The target was a DUF4468 domain-containing protein from Flavobacteriaceae.

Target sequence: MKKIFRTFILTILLFSQVGISQENENWIKGTIFTKTDTISGFIKSNSISNEGIKFKKDLDSSMEFLTPDLIDRFDINDNIYEKVFIKSFGNYGEYKFGKLMLSGMFNLFLTSVKNYSAAQTSIKEIYILNFNDKTIKLSLNAFSKLKDKKKIAKELEGYDELKNIILKKDFDFNVFFDEIQNLNSDKKNGT

Starting minibinder sequence: SAEYQYQQRQKLINLVQARDFLREAAARGESSEDDREDIEKAENAIAVLLRENPELLPAFLAQ

All structures and changes in binding were predicted by computation, and none was checked by measurement.

Carrying Q7→R + N14→K, the binder was predicted to interact more strongly with the target than the starting design, which could not be placed reliably. With these mutations in helix 1, a defined complex emerged: K14 lay against target Y92, while R7 only grazed target F65 and T67. Lysine can rest its methylenes on an aromatic ring, which may have helped, although neither mutation was tested alone. This design became the template, the best so far and the basis for further mutations.

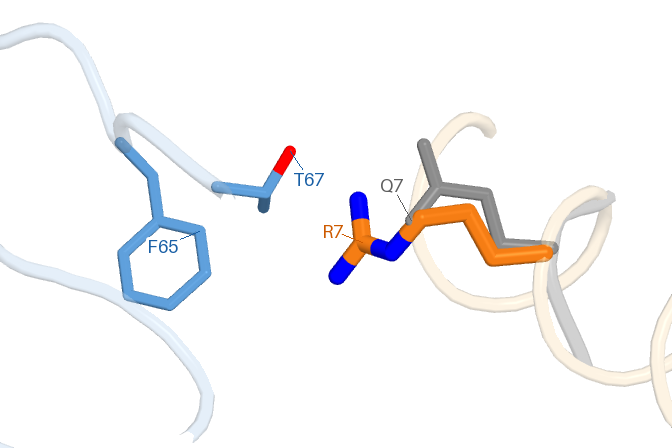
Q7→R near target F65 and T67, with the old binder laid onto the new pose, the old side chain gray, the new one orange and target residues blue. The close-ups each come from a single predicted structure, whose polar contacts are dashed; the text follows the consensus of the predictions, so the two can differ.

K14→R + L15→G was predicted to impair binding severely. In the template, K14 had touched target Y92 and L15 had covered both F89 and Y92, but the variant had no dependable placement. Glycine removes the hydrophobic side chain and tends to loosen a helix, so it was the likelier cause. Neither mutation was kept.

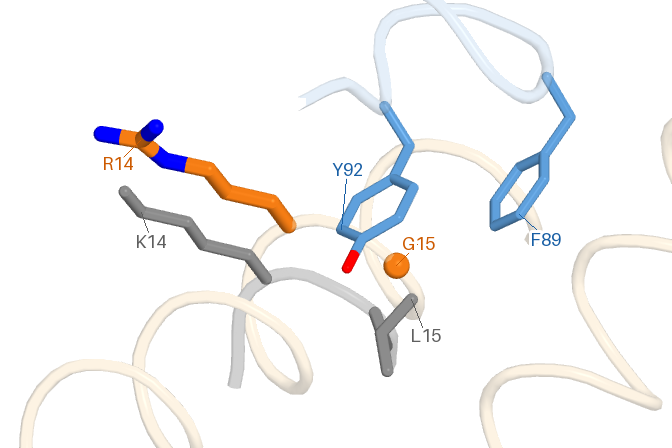
K14→R + L15→G beside target F89 and Y92.

Predicted affinity following K11→H + N44→R + A45→L + R51→K turned out lower. K11 had formed a salt bridge with target E94. On helix 2, N44 had hydrogen-bonded to the target backbone at Y116 and A118, A45 had nestled against target F89 and Y116, and R51 had brushed target T121. The variant's position was uncertain. A lost charge pair or crowding by larger side chains could have been responsible, and the template stayed.

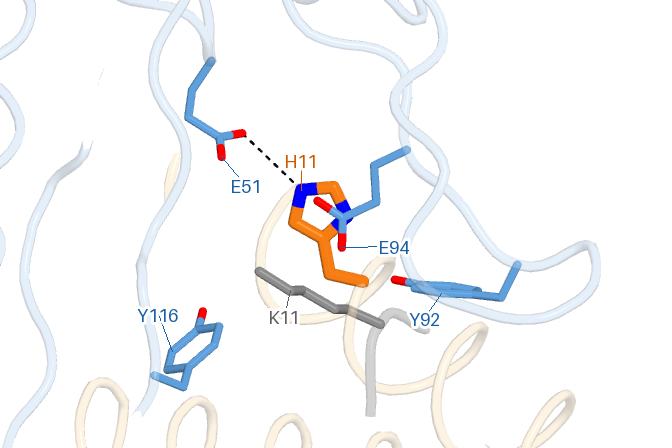
K11→H with target E51, Y92, E94 and Y116.

Versus the template, L15→E bound far worse in the prediction. Leucine had sat on target F89 and Y92, whereas glutamate left the binder without a convincing bound arrangement. This single mutation showed that position 15 mattered, presumably because a carboxylate pressed against aromatic rings gives up water and gains no countercharge. It was discarded.

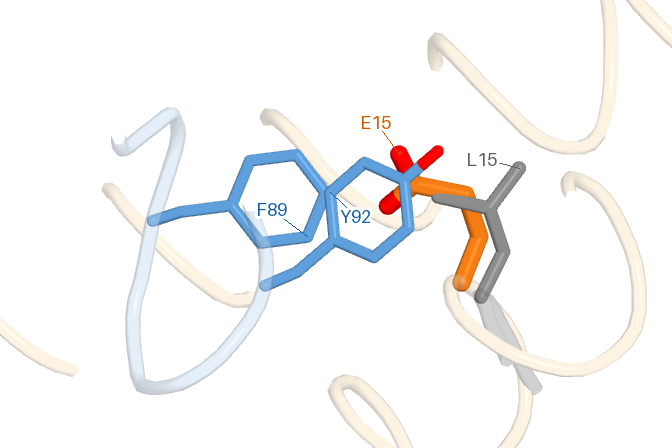
L15→E near target F89 and Y92, with the variant laid onto the earlier pose.

With E33→S + E52→A, affinity for the target was expected to decrease. E33 had made no lasting contact, but E52, at the other end of helix 2, had paired with target K114. The variant could not be positioned with confidence. Loss of that salt bridge was the simplest reading, though removing negative charge at 33 may have contributed. Both glutamates stayed.

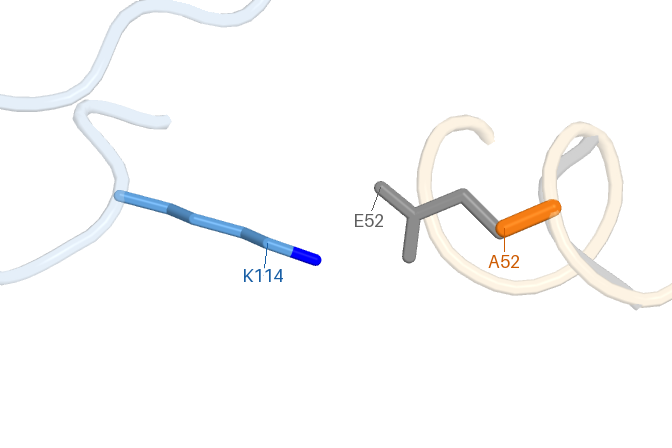
E52→A near target K114, with the variant laid onto the earlier pose.

Carrying D34→E + K41→I, the binder formed a weaker modelled interaction than the template. D34 had made a salt bridge with target K147, and K41 had lain along target F89 and Y116; afterwards no clear binding mode remained. Glutamate keeps the charge but extends its reach, and branched isoleucine cannot follow the path of a flexible lysine. Either might have spoiled the fit, and both were dropped.

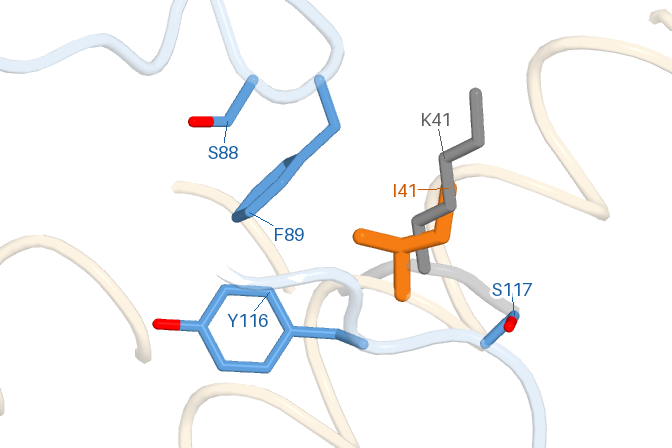
K41→I among target S88, F89, Y116 and S117.

L15→I was predicted to improve binding a great deal. Isoleucine contacted the same target residues as leucine, F89 and Y92, so a change of partners did not explain the gain. The two side chains are equal in size and similarly hydrophobic, but isoleucine branches nearer the backbone, which may have suited the shape of this aromatic surface. The design became the new template.

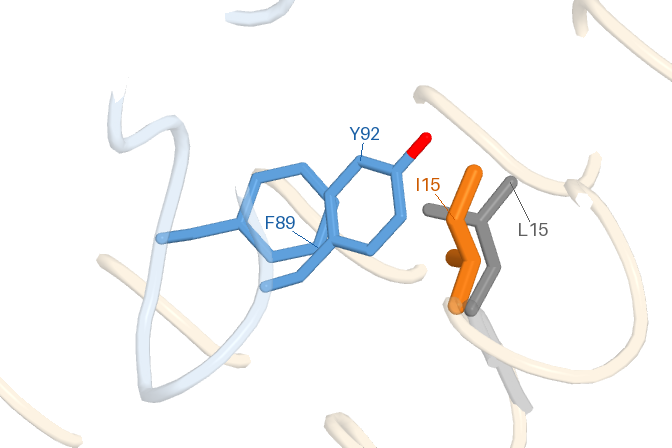
L15→I against target F89 and Y92.

Computed affinity following V48→N + E52→K came out essentially unchanged. V48 had touched target Y116 and T121, and asparagine retained only T121. At 52, the salt bridge with target K114 gave way to neighboring positive charges. Both changes looked unfavorable, so this end of helix 2 appeared forgiving, at least with I15 in place. Neither mutation was carried forward.

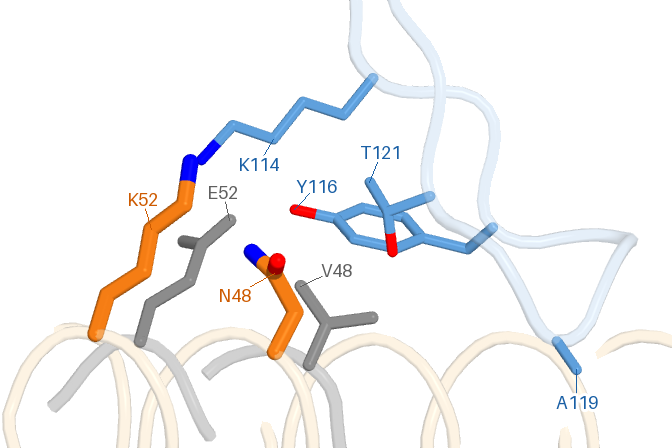
V48→N + E52→K with target K114, Y116, A119 and T121.

Against the template, I15→L + A18→E was predicted to bind far worse. I15 had rested on target F89 and Y92, and A18 had just reached target N91 and Y92, but the variant lacked a trustworthy placement. Restoring leucine undid a large gain and could have accounted for the result by itself. Any further cost of a long, charged side chain at 18 could not be separated out, and the template stood.

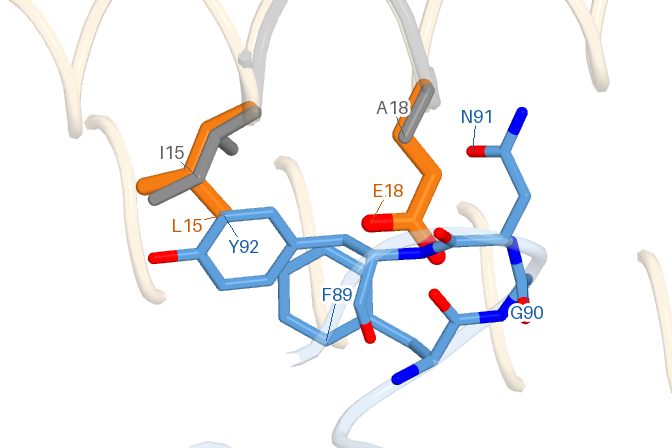
I15→L + A18→E near target F89, G90, N91 and Y92, with the variant laid onto the earlier pose.

With A42→G + R51→S, affinity was expected to stay about where it was. Losing the methyl group at 42 left only a glancing contact with target F89, and serine gave up R51's faint touch on target T121. Elsewhere, binder R7 settled against target F65, while binder K11 leaned on target E94 and approached the like charge of target K114. Small gains and losses may have cancelled. The template was retained.

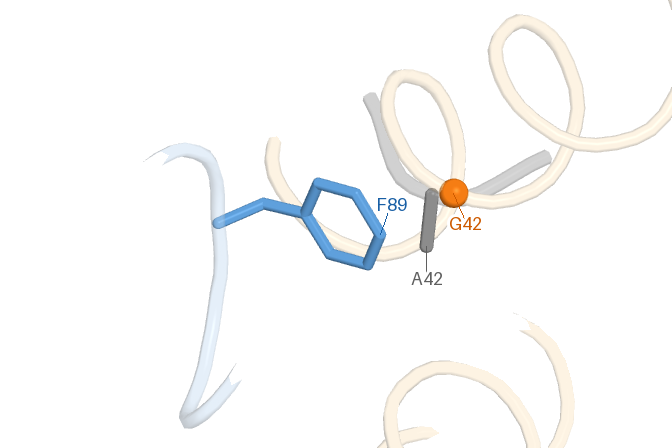
A42→G beside target F89.

Carrying K14→R + A45→P, the binder had a much weaker predicted interaction than the template. R14 kept the contact with target Y92 and added a hydrogen bond to the backbone of target G93. P45, however, held only target Y116 where alanine had also met F89, and binder K41 came away from both rings. Proline lacks the amide hydrogen a helix needs, so distortion of helix 2 plausibly outweighed anything arginine offered. The pair was rejected.

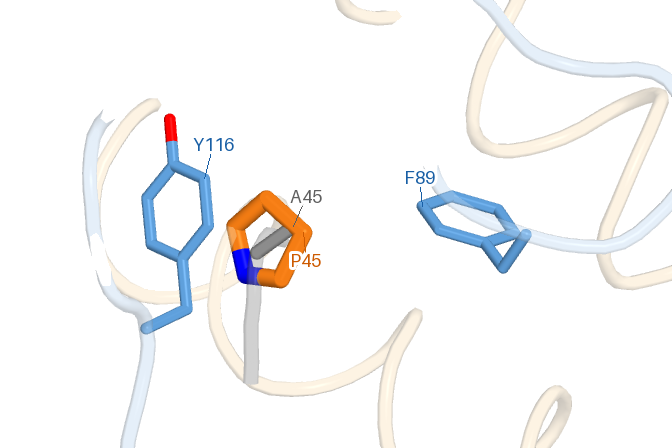
A45→P beside target F89 and Y116.

R9→E + F21→E + A25→K + E43→Q was computed to improve binding. None of the original residues had engaged the target consistently, and among their replacements only E21 did, through a hydrogen bond to target N91. A carboxylate suits that loop's amide side chain better than a phenyl ring does. K25, a turn from E21, might also have steadied helix 1, but no mutation could be credited individually. All four entered the template.

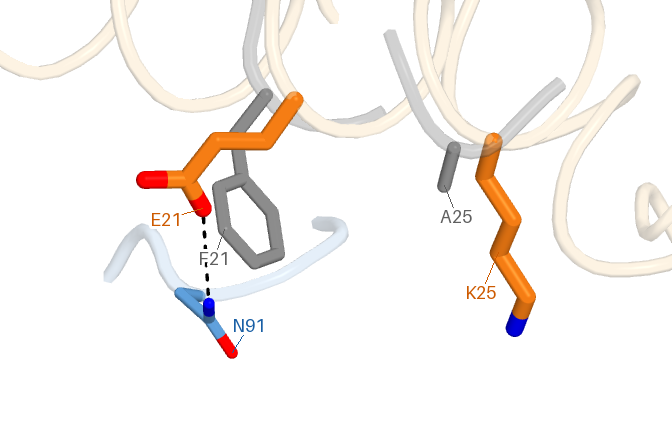
F21→E + A25→K near target N91.

Modelled affinity following K14→P + I15→E + D34→N + E52→L turned out far lower. The template had used K14 on target Y92, I15 on target F89 and Y92, and salt bridges from D34 to target K147 and K151 and from E52 to target K114. The variant adopted no well-defined position. That was consistent with putting proline in a helix, charging a hydrophobic contact and neutralizing paired acids all at once. Nothing was kept.

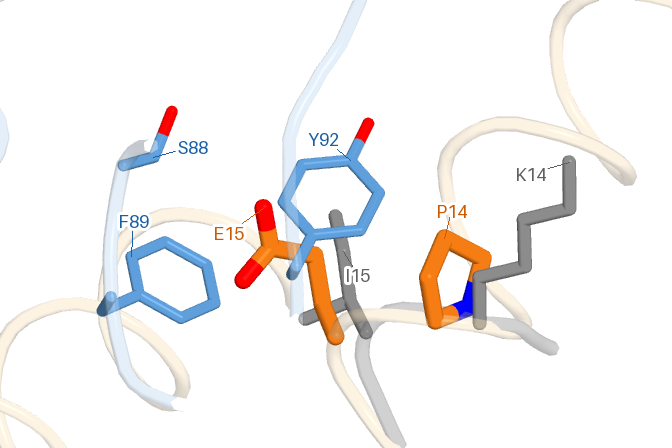
K14→P + I15→E near target S88, F89 and Y92, with the variant laid onto the earlier pose.

Versus the template, K11→E + A42→G was computed to bind worse. K11 had paired with target E94, despite lying close to target K96. E11 gained a hydrogen bond to target Y92 but faced E94 with the same charge, and G42 again scarcely reached target F89. Since that glycine had been tolerated in another pairing, the charge reversal was the stronger suspect. The template kept K11 and A42.

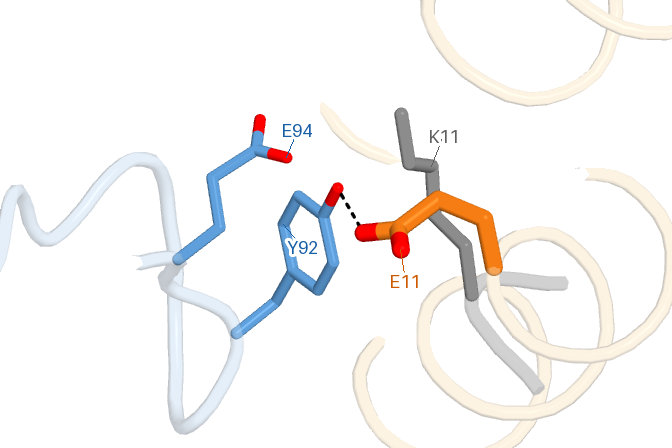
K11→E beside target Y92 and E94.

In the case of A18→D, affinity was expected to fall sharply. Alanine had only skimmed target F89 and Y92, whereas aspartate pressed against target N91 and Y92. Target G90 also lost contact with binder L22 and met binder D38 instead. The closer contact probably came at the price of crowding the loop and partly burying a charge, and aspartate is a poorer helix former too. Alanine stayed.

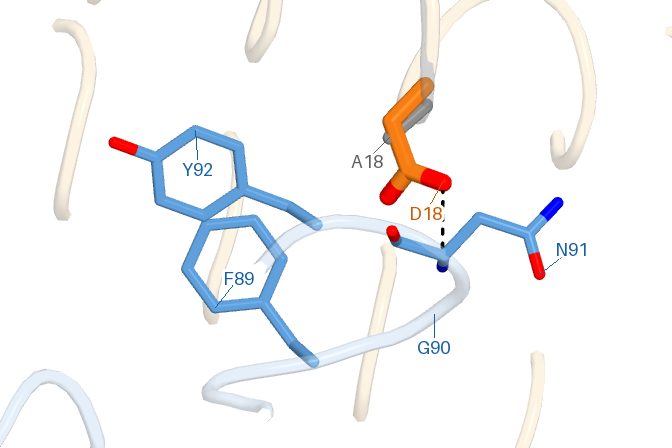
A18→D against target F89, G90, N91 and Y92.

Carrying K41→A + V48→E, the binder was predicted to hold the target more weakly than the template did. A41 still touched target F89 and Y116. E48 turned valine's marginal contacts into closer packing, with a salt bridge to target K114 and a hydrogen bond to target T121. These contacts did not explain the decline, although alanine would cover less aromatic surface than lysine, and glutamate may have paid to shed water. Neither mutation was adopted.

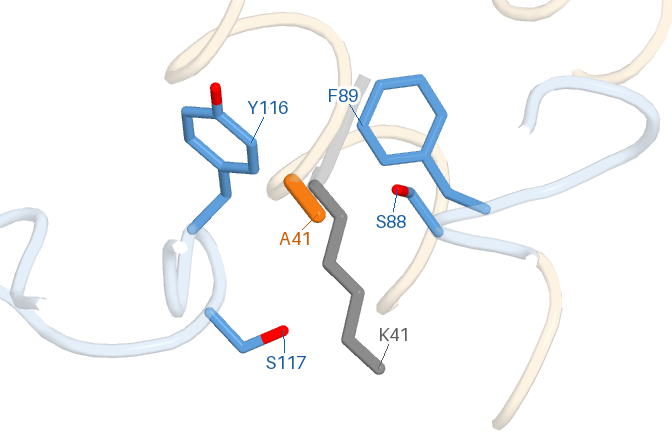
K41→A among target S88, F89, Y116 and S117.

I39→L + A59→V was predicted to strengthen binding. Neither position 39 in helix 2 nor position 59 in helix 3 had a persistent target contact before or after. New salt bridges nevertheless appeared from binder E33 to target K147 and from binder E37 to target K145. The mutations may have adjusted packing within the binder and so presented its acidic stretch more favorably, though their separate roles were unresolved. Both were kept.

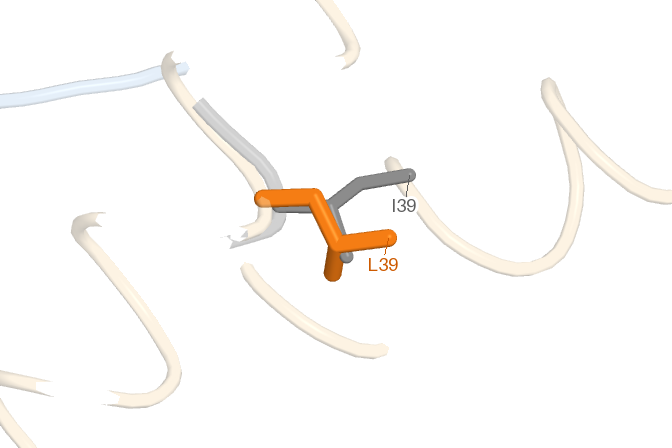
I39→L, with no target residue close enough to be drawn.

That design was the best overall, with a confidently modelled interface and far better predicted binding than the start. It carried Q7→R + R9→E + N14→K + L15→I + F21→E + A25→K + I39→L + E43→Q + A59→V.

Final sequence: SAEYQYRQEQKLIKIVQARDELREKAARGESSEDDREDLEKAQNAIAVLLRENPELLPVFLAQ

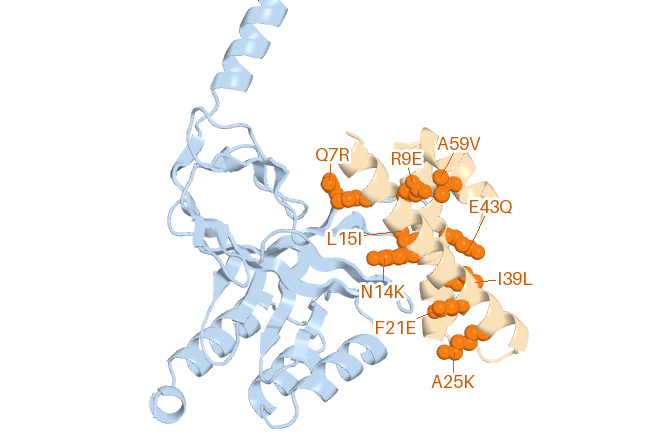
The whole final complex, with the target pale blue, the binder pale orange and side chains that differ from the start as orange spheres.

The predictions favored a binder whose first two helices fitted closely around target F89, Y92 and Y116. The clearest preferences were isoleucine at binder position 15, far ahead of leucine, and a small, uncharged alanine at 18. Lysines at 14 and 41 laid their long side chains on the rings, with alanines at 42 and 45 alongside. Binder V48 extended the packing to target T121, although it appeared more replaceable.

Around this center, the favored design matched the target's polar groups. Binder E21 hydrogen-bonded to target N91, D38 to the target backbone at G90, and N44 to the target backbone at Y116 and A118. A positive side chain at 11 faced target E94, acids at 33, 34 and 37 met the target's K145, K147 and K151 cluster, and the seemingly less essential E52 paired with target K114. The predictions argued most directly against an acid at binder position 15 or 18. From combined mutations, they also suggested avoiding glycine at 15, proline in the contacting helices, a reversed charge at 11 and shorter side chains at 41.